Designing a minibinder against a DinB family protein from Pseudonocardiaceae

Target sequence: MPGDQSKAIPPLAGEDHGCAECGLSYPTLTIETAAAIIASLPGALDSVLGDAPPPDLRRRPRPGHWSALEYLVHLRDVCVTYTIRVHRARTEDRPALDPMLNDLRARRFRYNERSLDGVREELAACAAGLGEEIERLTPPDLERSVTRLPGEHRTARWLVRQAAHEVTHHLEDIRHCLAEAAAQRPRRGAGRNRHRAENG

Starting binder, 77 residues: MSRRERFFRLVRRELAFWVYQLSRRGIDYPDDDDDDFDADDFDDDDDDDDDDFGPLSAADLEKVISAYRDLRRSFRR

Co-folded model of the target and the binder:
């Protein structure tokens, strides 16, 4: 959904969220496992990207959807945003967080025009930075509360779980984007059978 | 540039983005400080065209600098 051009700000996942698409369950996701997911992001990304050619990275599968590169830059910004959010949760009393505004970011930072090597270096730096901020959380810190929109109250524990979920979920989105791009490249025939895209 | 410095440049850019965004959504912009700040001046190693932040007031810049120093201090020994 980060590639959605909708004007509405989506509601936050609940404290007890379970994602059917990527399989993460917040109630069973320990902070240690979440931190490990975030720390593993650069290596996991290397595996997902493989030898994908540069045009595949920038190909949007459908109008209104993001490319693999856009998801990758989004993950960089997730790491930065959640570093700030976790820091504020630890140091302020019930801070009101700003929404990420995913569509605005993608346009203003020109996500699909970024250098792959540049963004990969930035992502590695930001994943490490977020990991360091998570390490500063004590057990009492994990219970500290933040807000975003009216009625959206979340713990610092949720912030860590949400960041790890972003990593896991959008690595799958990147895989999907690259698989779609590869399926659309090798054949030169007009009118390629669309049922192949449904088989994924 | 080191990975840590690269990270903090992005943190600074993120802080400037949110302070700028909040300034535009309901804050009266005094005439005397709207032209004094360019987001590119704040990110001096950035060679892309991200001037769509617009200028920050002196007060907003102080908020960004203060928040940045607080966060960066937490990463030092």
């Amino acid at each position: 959904m980060p590639g959605d051009q909708s004007k509405a700000i989506p509601p936050l996942a609940g404290e007890d969220h379970g994602c059917a698409e990527c399989g993460l369950s917040y109630p069973t996701l320990t902070i240690e496992t979440a931190a490990a997911i975030i720390a593993s992001l650069p290596g996991a990304l290397d595996s997902v990207l493989g030898d994908a050619p540069p045009p595949d990275l920038r190909r949007r599968p459908r109008p209104g959807h993001w490319s693999a590169l856009e998801y990758l830059v989004h993950l960089r910004d997730v790491c930065v945003t959640y570093t700030i959010r976790v820091h504020r949760a630890r140091t302020e009393d019930r801070p009101a967080l700003d929404p990420m505004l995913n569509d605005l970011r993608a346009r203003r930072f020109r996500y699909n025009e970024r250098s792959l090597d540049g963004v990969r270096e930035e992502l590695a730096a930001c994943a490490a930075g977020l990991g360091e901020e998570i390490e500063r959380l004590t057990p009492p810190d994990l219970e500290r509360s933040v807000t975003r929109l009216p009625g959206e109250h979340r713990t610092a524990r949720w912030l860590v779980r949400q960041a790890a979920h972003e990593v896991t979920h959008h690595l799958e989105d990147i895989r999907h984007c690259l698989a779609e791009a590869a399926a659309q490249r090798p054949r030169r025939g007009a009118g390629r059978n669309r049922h192949r895209a449904e088989n994924g | 540039m080191s990975r840590r410095e690269r990270f903090f440049r992005l943190v600074r850019r993120e802080l400037a983005f949110w302070v700028y965004q909040l300034s535009r959504r309901g804050i009266d912009y005094p005439d005397d400080d709207d032209d004094d700040f360019d987001a590119d001046d704040f990110d001096d190693d950035d060679d892309d065209d991200d001037d769509d932040f617009g200028p920050l007031s002196a007060a907003d810049l102080e908020k960004v600098i203060s928040a940045y120093r607080d966060l960066r201090r937490s990463f030092r020994r």

The site on this DinB family protein is mostly helical, with nonpolar residues such as Val80, Ile84 and Phe109 lying among charged ones such as Arg76, Arg105 and Glu132. The starting binder meets it with two helices joined by a long acidic loop. All structures and binding effects described here are computed predictions, with no laboratory measurement behind them. Each mutant is made from the running best, initially the starting binder, and compared with it.

1. What happens with Arg4→Lys in the binder's first helix and Phe75→His in its second? The mutant is inferior by the score and is dropped. Arg4 forms a salt bridge with target Glu132, and Phe75 rests against target Thr83, Gly129, Glu132 and Arg136. Neither new residue keeps a steady contact, even though lysine preserves the charge and histidine a ring. Either loss could be responsible.

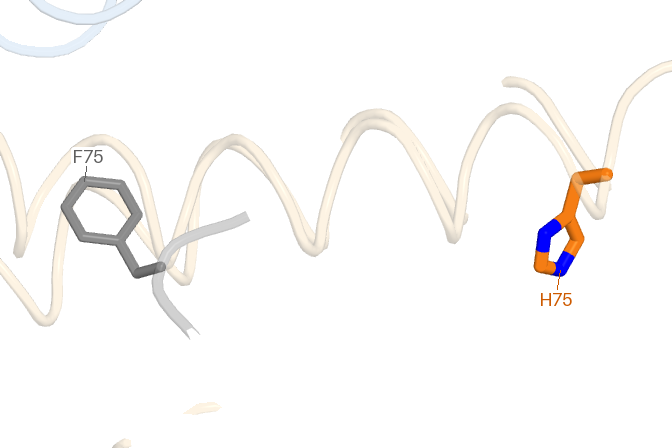
Phe75→His, with the old binder laid onto the new pose, the old side chain gray and the new one orange; target residues, otherwise blue, are too distant to be drawn. These views use one predicted model apiece and draw its polar contacts as dashes; the discussion ignores those that don't recur across predictions.

2. How does Glu14→Trp, midway along the first helix, fare? The predicted effect is strongly negative, so glutamate stays. Glu14 lies against target Val80 and Ile84, hydrogen-bonds to Thr81 and forms a salt bridge with Arg105. The mutant cannot be placed reliably on the target, plausibly because a bulky, neutral ring cannot stand in for a carboxylate.

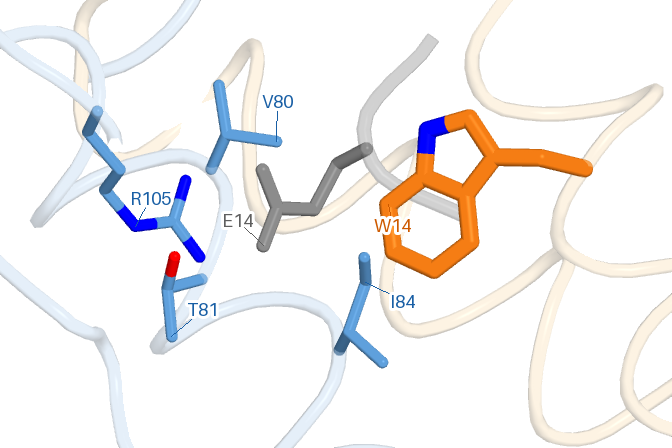
Glu14→Trp, laid onto the earlier pose, with target Val80, Thr81, Ile84 and Arg105.

3. What about Glu14→Lys at the same position? This mutant is far inferior by the score and is discarded. Its placement is also uncertain. Lysine is flexible and polar like glutamate, but it would bring a positive charge toward target Arg105, which suggests that the sign of the charge matters here.

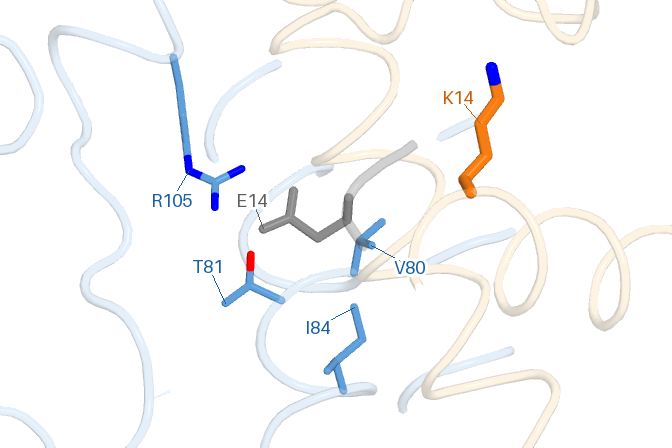
Glu14→Lys, laid onto the earlier pose, beside target Val80, Thr81, Ile84 and Arg105.

4. What does Leu10→Phe do, one helical turn earlier? Its predicted effect is negative, and leucine remains. Leu10 fits among target Arg76, Glu122 and Cys126, whereas the mutant has no dependable binding geometry. The larger, more rigid ring may suit that space poorly.

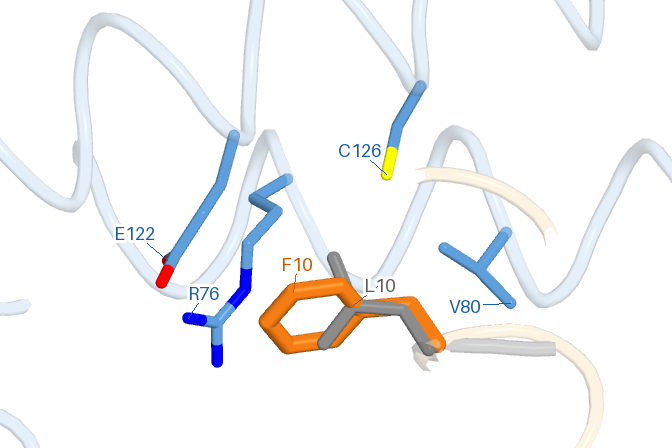
Leu10→Phe with target Arg76, Val80, Glu122 and Cys126.

5. How does the binder respond to Phe17→Trp with Trp18→Ile, both in the first helix? The mutant is about level by the score and is not adopted. Trp17 covers target Arg105 and Phe109 just as phenylalanine does. Trp18 reaches target Asp98, Pro99, Met100, Leu101 and Arg105, of which Ile18 retains only Asp98. The broad contact at position 18 may be dispensable, or the two replacements may offset each other.

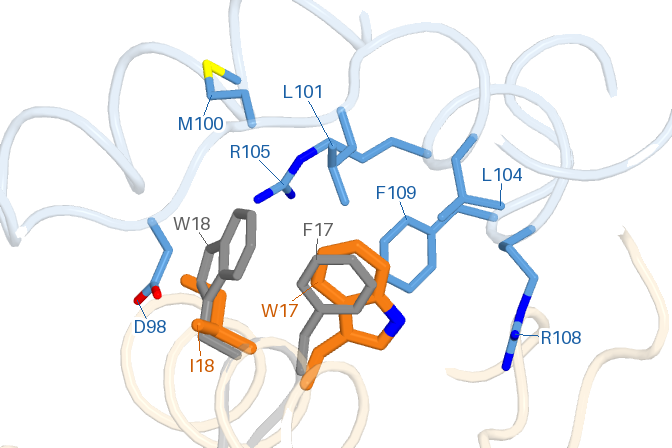
Phe17→Trp and Trp18→Ile with target residues including Asp98, Met100, Leu101, Arg105 and Phe109.

6. What follows from Glu14→Asp together with Leu71→Tyr in the second helix? The predicted effect is strongly negative, and the pair is rejected. With no trustworthy model of the complex, there is no telling whether Asp14 keeps the bonds to target Thr81 and Arg105, or Tyr71 the contact with target His87. One replacement shortens an acid and the other adds bulk, and this mutant alone cannot separate them.

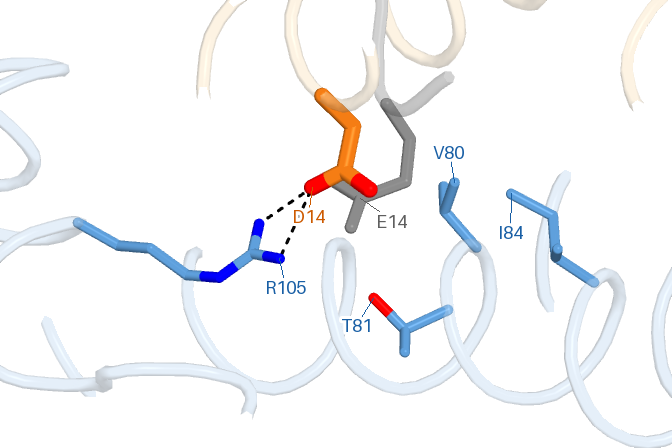
Glu14→Asp with target Val80, Thr81, Ile84 and Arg105.

7. Does Gln21→Ile, later in the first helix, matter? The predicted effect is essentially neutral, so glutamine stays. Gln21 only grazes target Leu101 and Leu104, and Ile21 grazes just Leu104, while binder Tyr29 gains contact with target Pro99. Making a side chain nonpolar probably achieves little when it remains so loosely engaged.

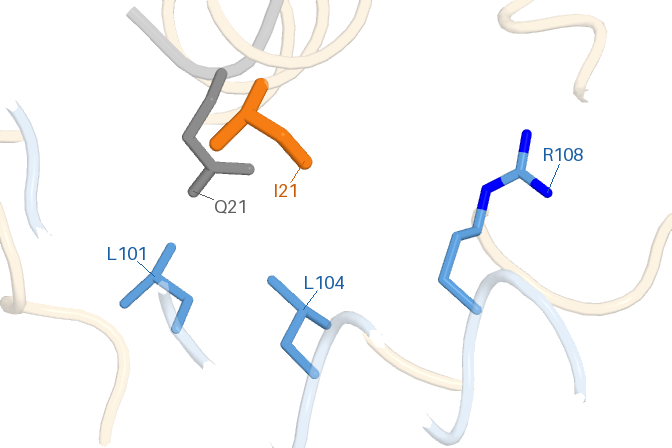
Gln21→Ile with target Leu101, Leu104 and Arg108.

8. And Arg24→Tyr, further along that helix? The mutant is inferior by the score and is set aside. Neither side chain holds a steady contact with the target, so the contacts do not explain the result.

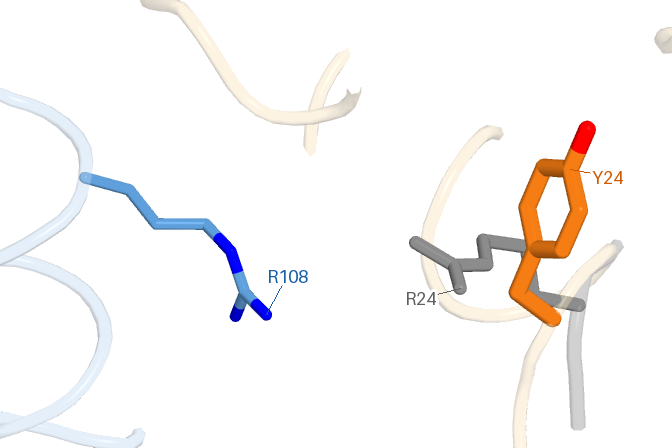
Arg24→Tyr with target Arg108.

9. What comes of Phe7→Ile, early in the first helix? It is far inferior by the score, and phenylalanine is retained. Phe7 lies across target Thr83, Ala125, Cys126 and Gly129, but the mutant finds no convincing position on the target. These small residues probably leave a shallow hollow that a flat ring fills better than a shorter, branched chain.

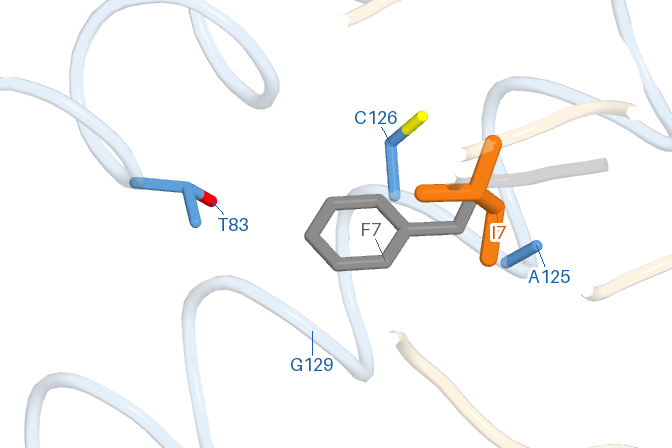
Phe7→Ile with target Thr83, Ala125, Cys126 and Gly129.

10. How does Leu22→Arg, late in the first helix, compare? The mutant is superior by the score and becomes the running best. Leucine only brushes target Asp98, whereas arginine lies against it and forms a salt bridge. The binder also shifts: its Ser74 gains a hydrogen bond to target Arg90 and contact with target Arg136, while its Arg13 leaves target Phe109. The benefit may come from the charge pairing, the shift or both.

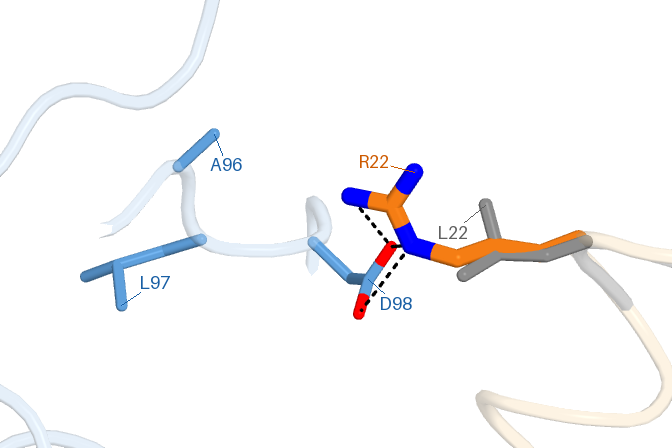
Leu22→Arg with target Ala96, Leu97 and Asp98.

11. With Arg22 carried forward, what does Pro30→Leu do in the loop? The score is about unchanged, and proline stays. Pro30 skims target Leu104, while Leu30 meets target Ala8 and binder Tyr29 picks up target Leu101. Additional contacts evidently need not improve a prediction.

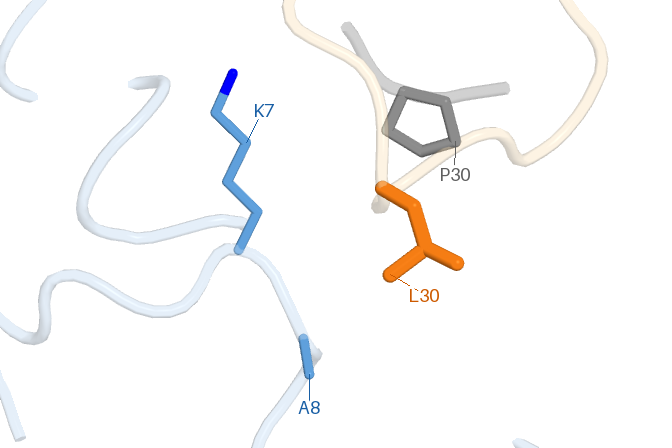
Pro30→Leu, with the old binder laid onto the new pose, beside target Lys7 and Ala8.

12. What about its loop neighbor, Asp31→Ser? The predicted effect is negligible, and the running best stands. Asp31 makes only glancing contact with target Leu104, Arg107 and Arg108, and Ser31 has no lasting partner. There seems to be little to lose here.

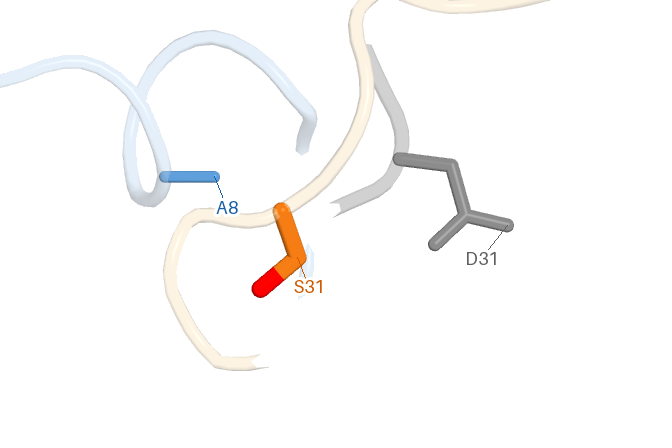
Asp31→Ser, with the old binder laid onto the new pose, and target Ala8.

13. What happens when Glu14→Asp is paired with Ala39→Val in the loop? The predicted effect is positive, and both replacements join the running best. Asp14 preserves glutamate's contacts with target Val80 and Ile84, its hydrogen bond to Thr81 and its salt bridge with Arg105. Ala39 touches target Phe109, whereas Val39 touches target Arg110. Binder Phe17 gains target Leu104 and binder Gln21 settles against target Leu101, while binder Phe37 loses target Phe109. Neither replacement can be credited alone. Aspartate is tolerated here, however, which points to Tyr71 as the likelier problem in mutant 6, although that mutant also lacks Arg22 and Val39.

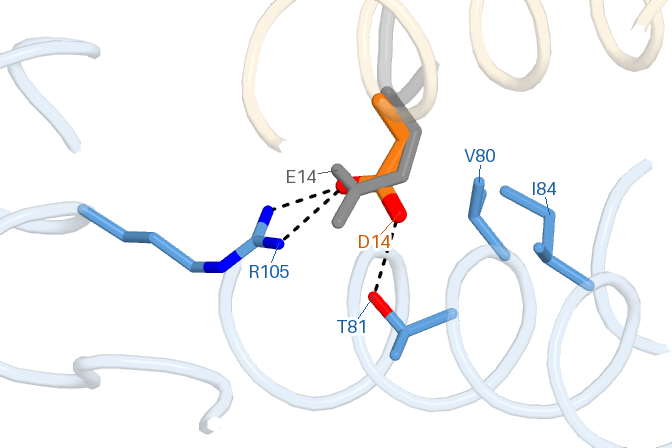
Glu14→Asp beside target Val80, Thr81, Ile84 and Arg105.

14. How do the loop replacements Asp31→Ser and Asp41→Ala fare on this background? The mutant roughly ties by the score and is not kept. Asp31 now has a salt bridge with target Lys7, which serine gives up, and position 41 has no steady partner in either form. Binder Asp40 gains a salt bridge with target Arg110, and binder Trp18 takes over from Gln21 against target Leu101. Such exchanges may compensate for the lost bridge.

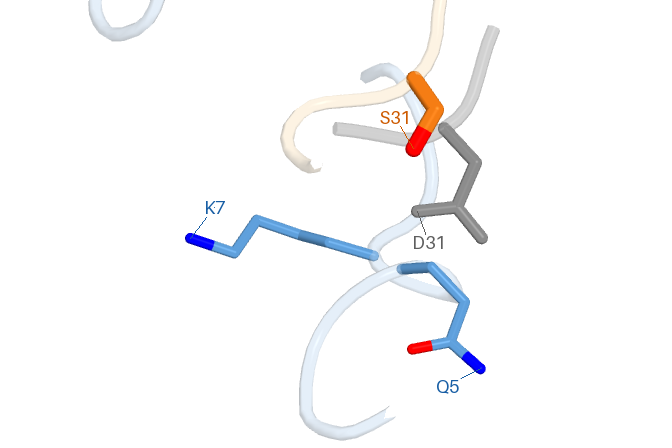
Asp31→Ser with target Gln5 and Lys7.

15. What is the result of Phe17→Ala in the first helix with Asp44→Lys in the loop? The predicted effect is strongly negative, and neither is carried forward. Phe17 covers target Leu104, Arg105 and Phe109, and Asp44 pairs with target Arg114. The mutant's position is too uncertain for its contacts to be read. Removing the ring, reversing the charge or both could account for the decline.

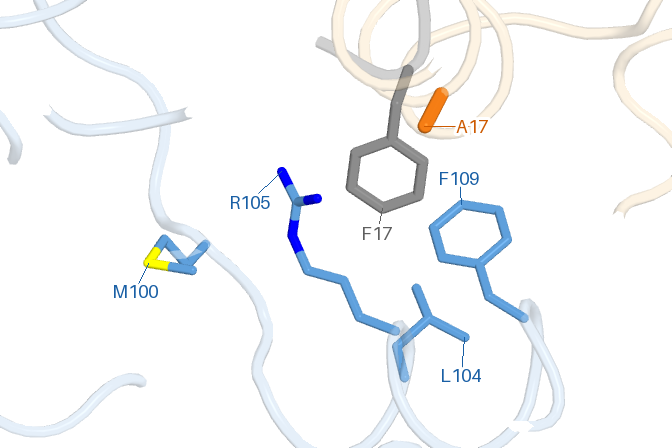
Phe17→Ala with target Met100, Leu104, Arg105 and Phe109.

16. What do Leu10→Val in the first helix and Asp45→Tyr in the loop bring? The mutant is inferior by the score, so the running best holds. Val10 keeps leucine's target partners Arg76, Glu122 and Cys126 and adds Val80, while neither residue at position 45 engages the target steadily. Binder Arg13 gains a salt bridge with target Glu122, and binder Leu71 loses target Ile84. These mixed changes give no clear explanation.

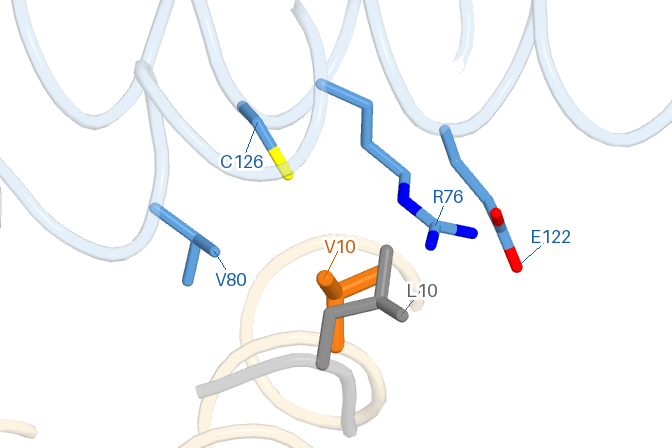
Leu10→Val with target Arg76, Val80, Glu122 and Cys126.

The overall best design carries Glu14→Asp, Leu22→Arg and Ala39→Val. It is far superior to the start by the score, and its interface is predicted with confidence.

Final sequence: MSRRERFFRLVRRDLAFWVYQRSRRGIDYPDDDDDDFDVDDFDDDDDDDDDDFGPLSAADLEKVISAYRDLRRSFRR

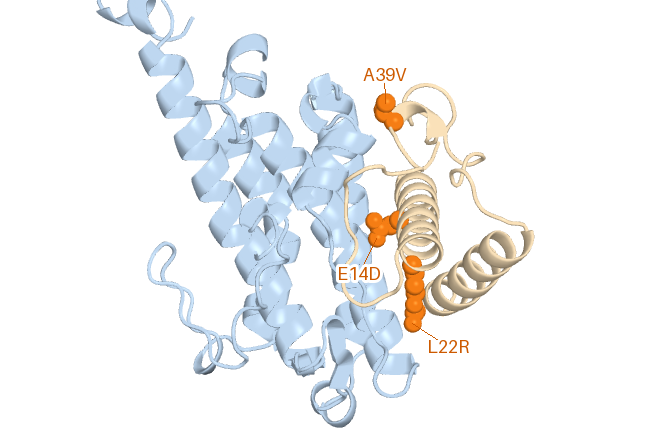
The whole final complex, with the target pale blue, the binder pale orange and the side chains that differ from the start as orange spheres.

The predictions favor a binder whose first helix carries the interface. They favor phenylalanine at position 7 over the target's small residues around Ala125, leucine at 10, and an acid at 14 facing target Thr81 and Arg105. An aromatic ring at 17 beside target Phe109 also appears useful, as does keeping binder Arg4, Asp44, Leu71 and Phe75, though this evidence comes from paired replacements.

Arginine is favored over leucine at binder position 22, but its salt bridge with target Asp98 is absent from the final model, where it lies near the like-charged target Arg88, so the reason remains uncertain. Binder Val39 is supported only together with Asp14, and binder positions 21, 30 and 31 tolerate the changes tried.

The predictions argue against tryptophan or a positive charge at binder position 14, isoleucine at 7, phenylalanine at 10 and tyrosine at 24. More tentatively, they discourage shrinking the side chain at 10 or 17, reversing the charge at 44 and placing tyrosine at 71.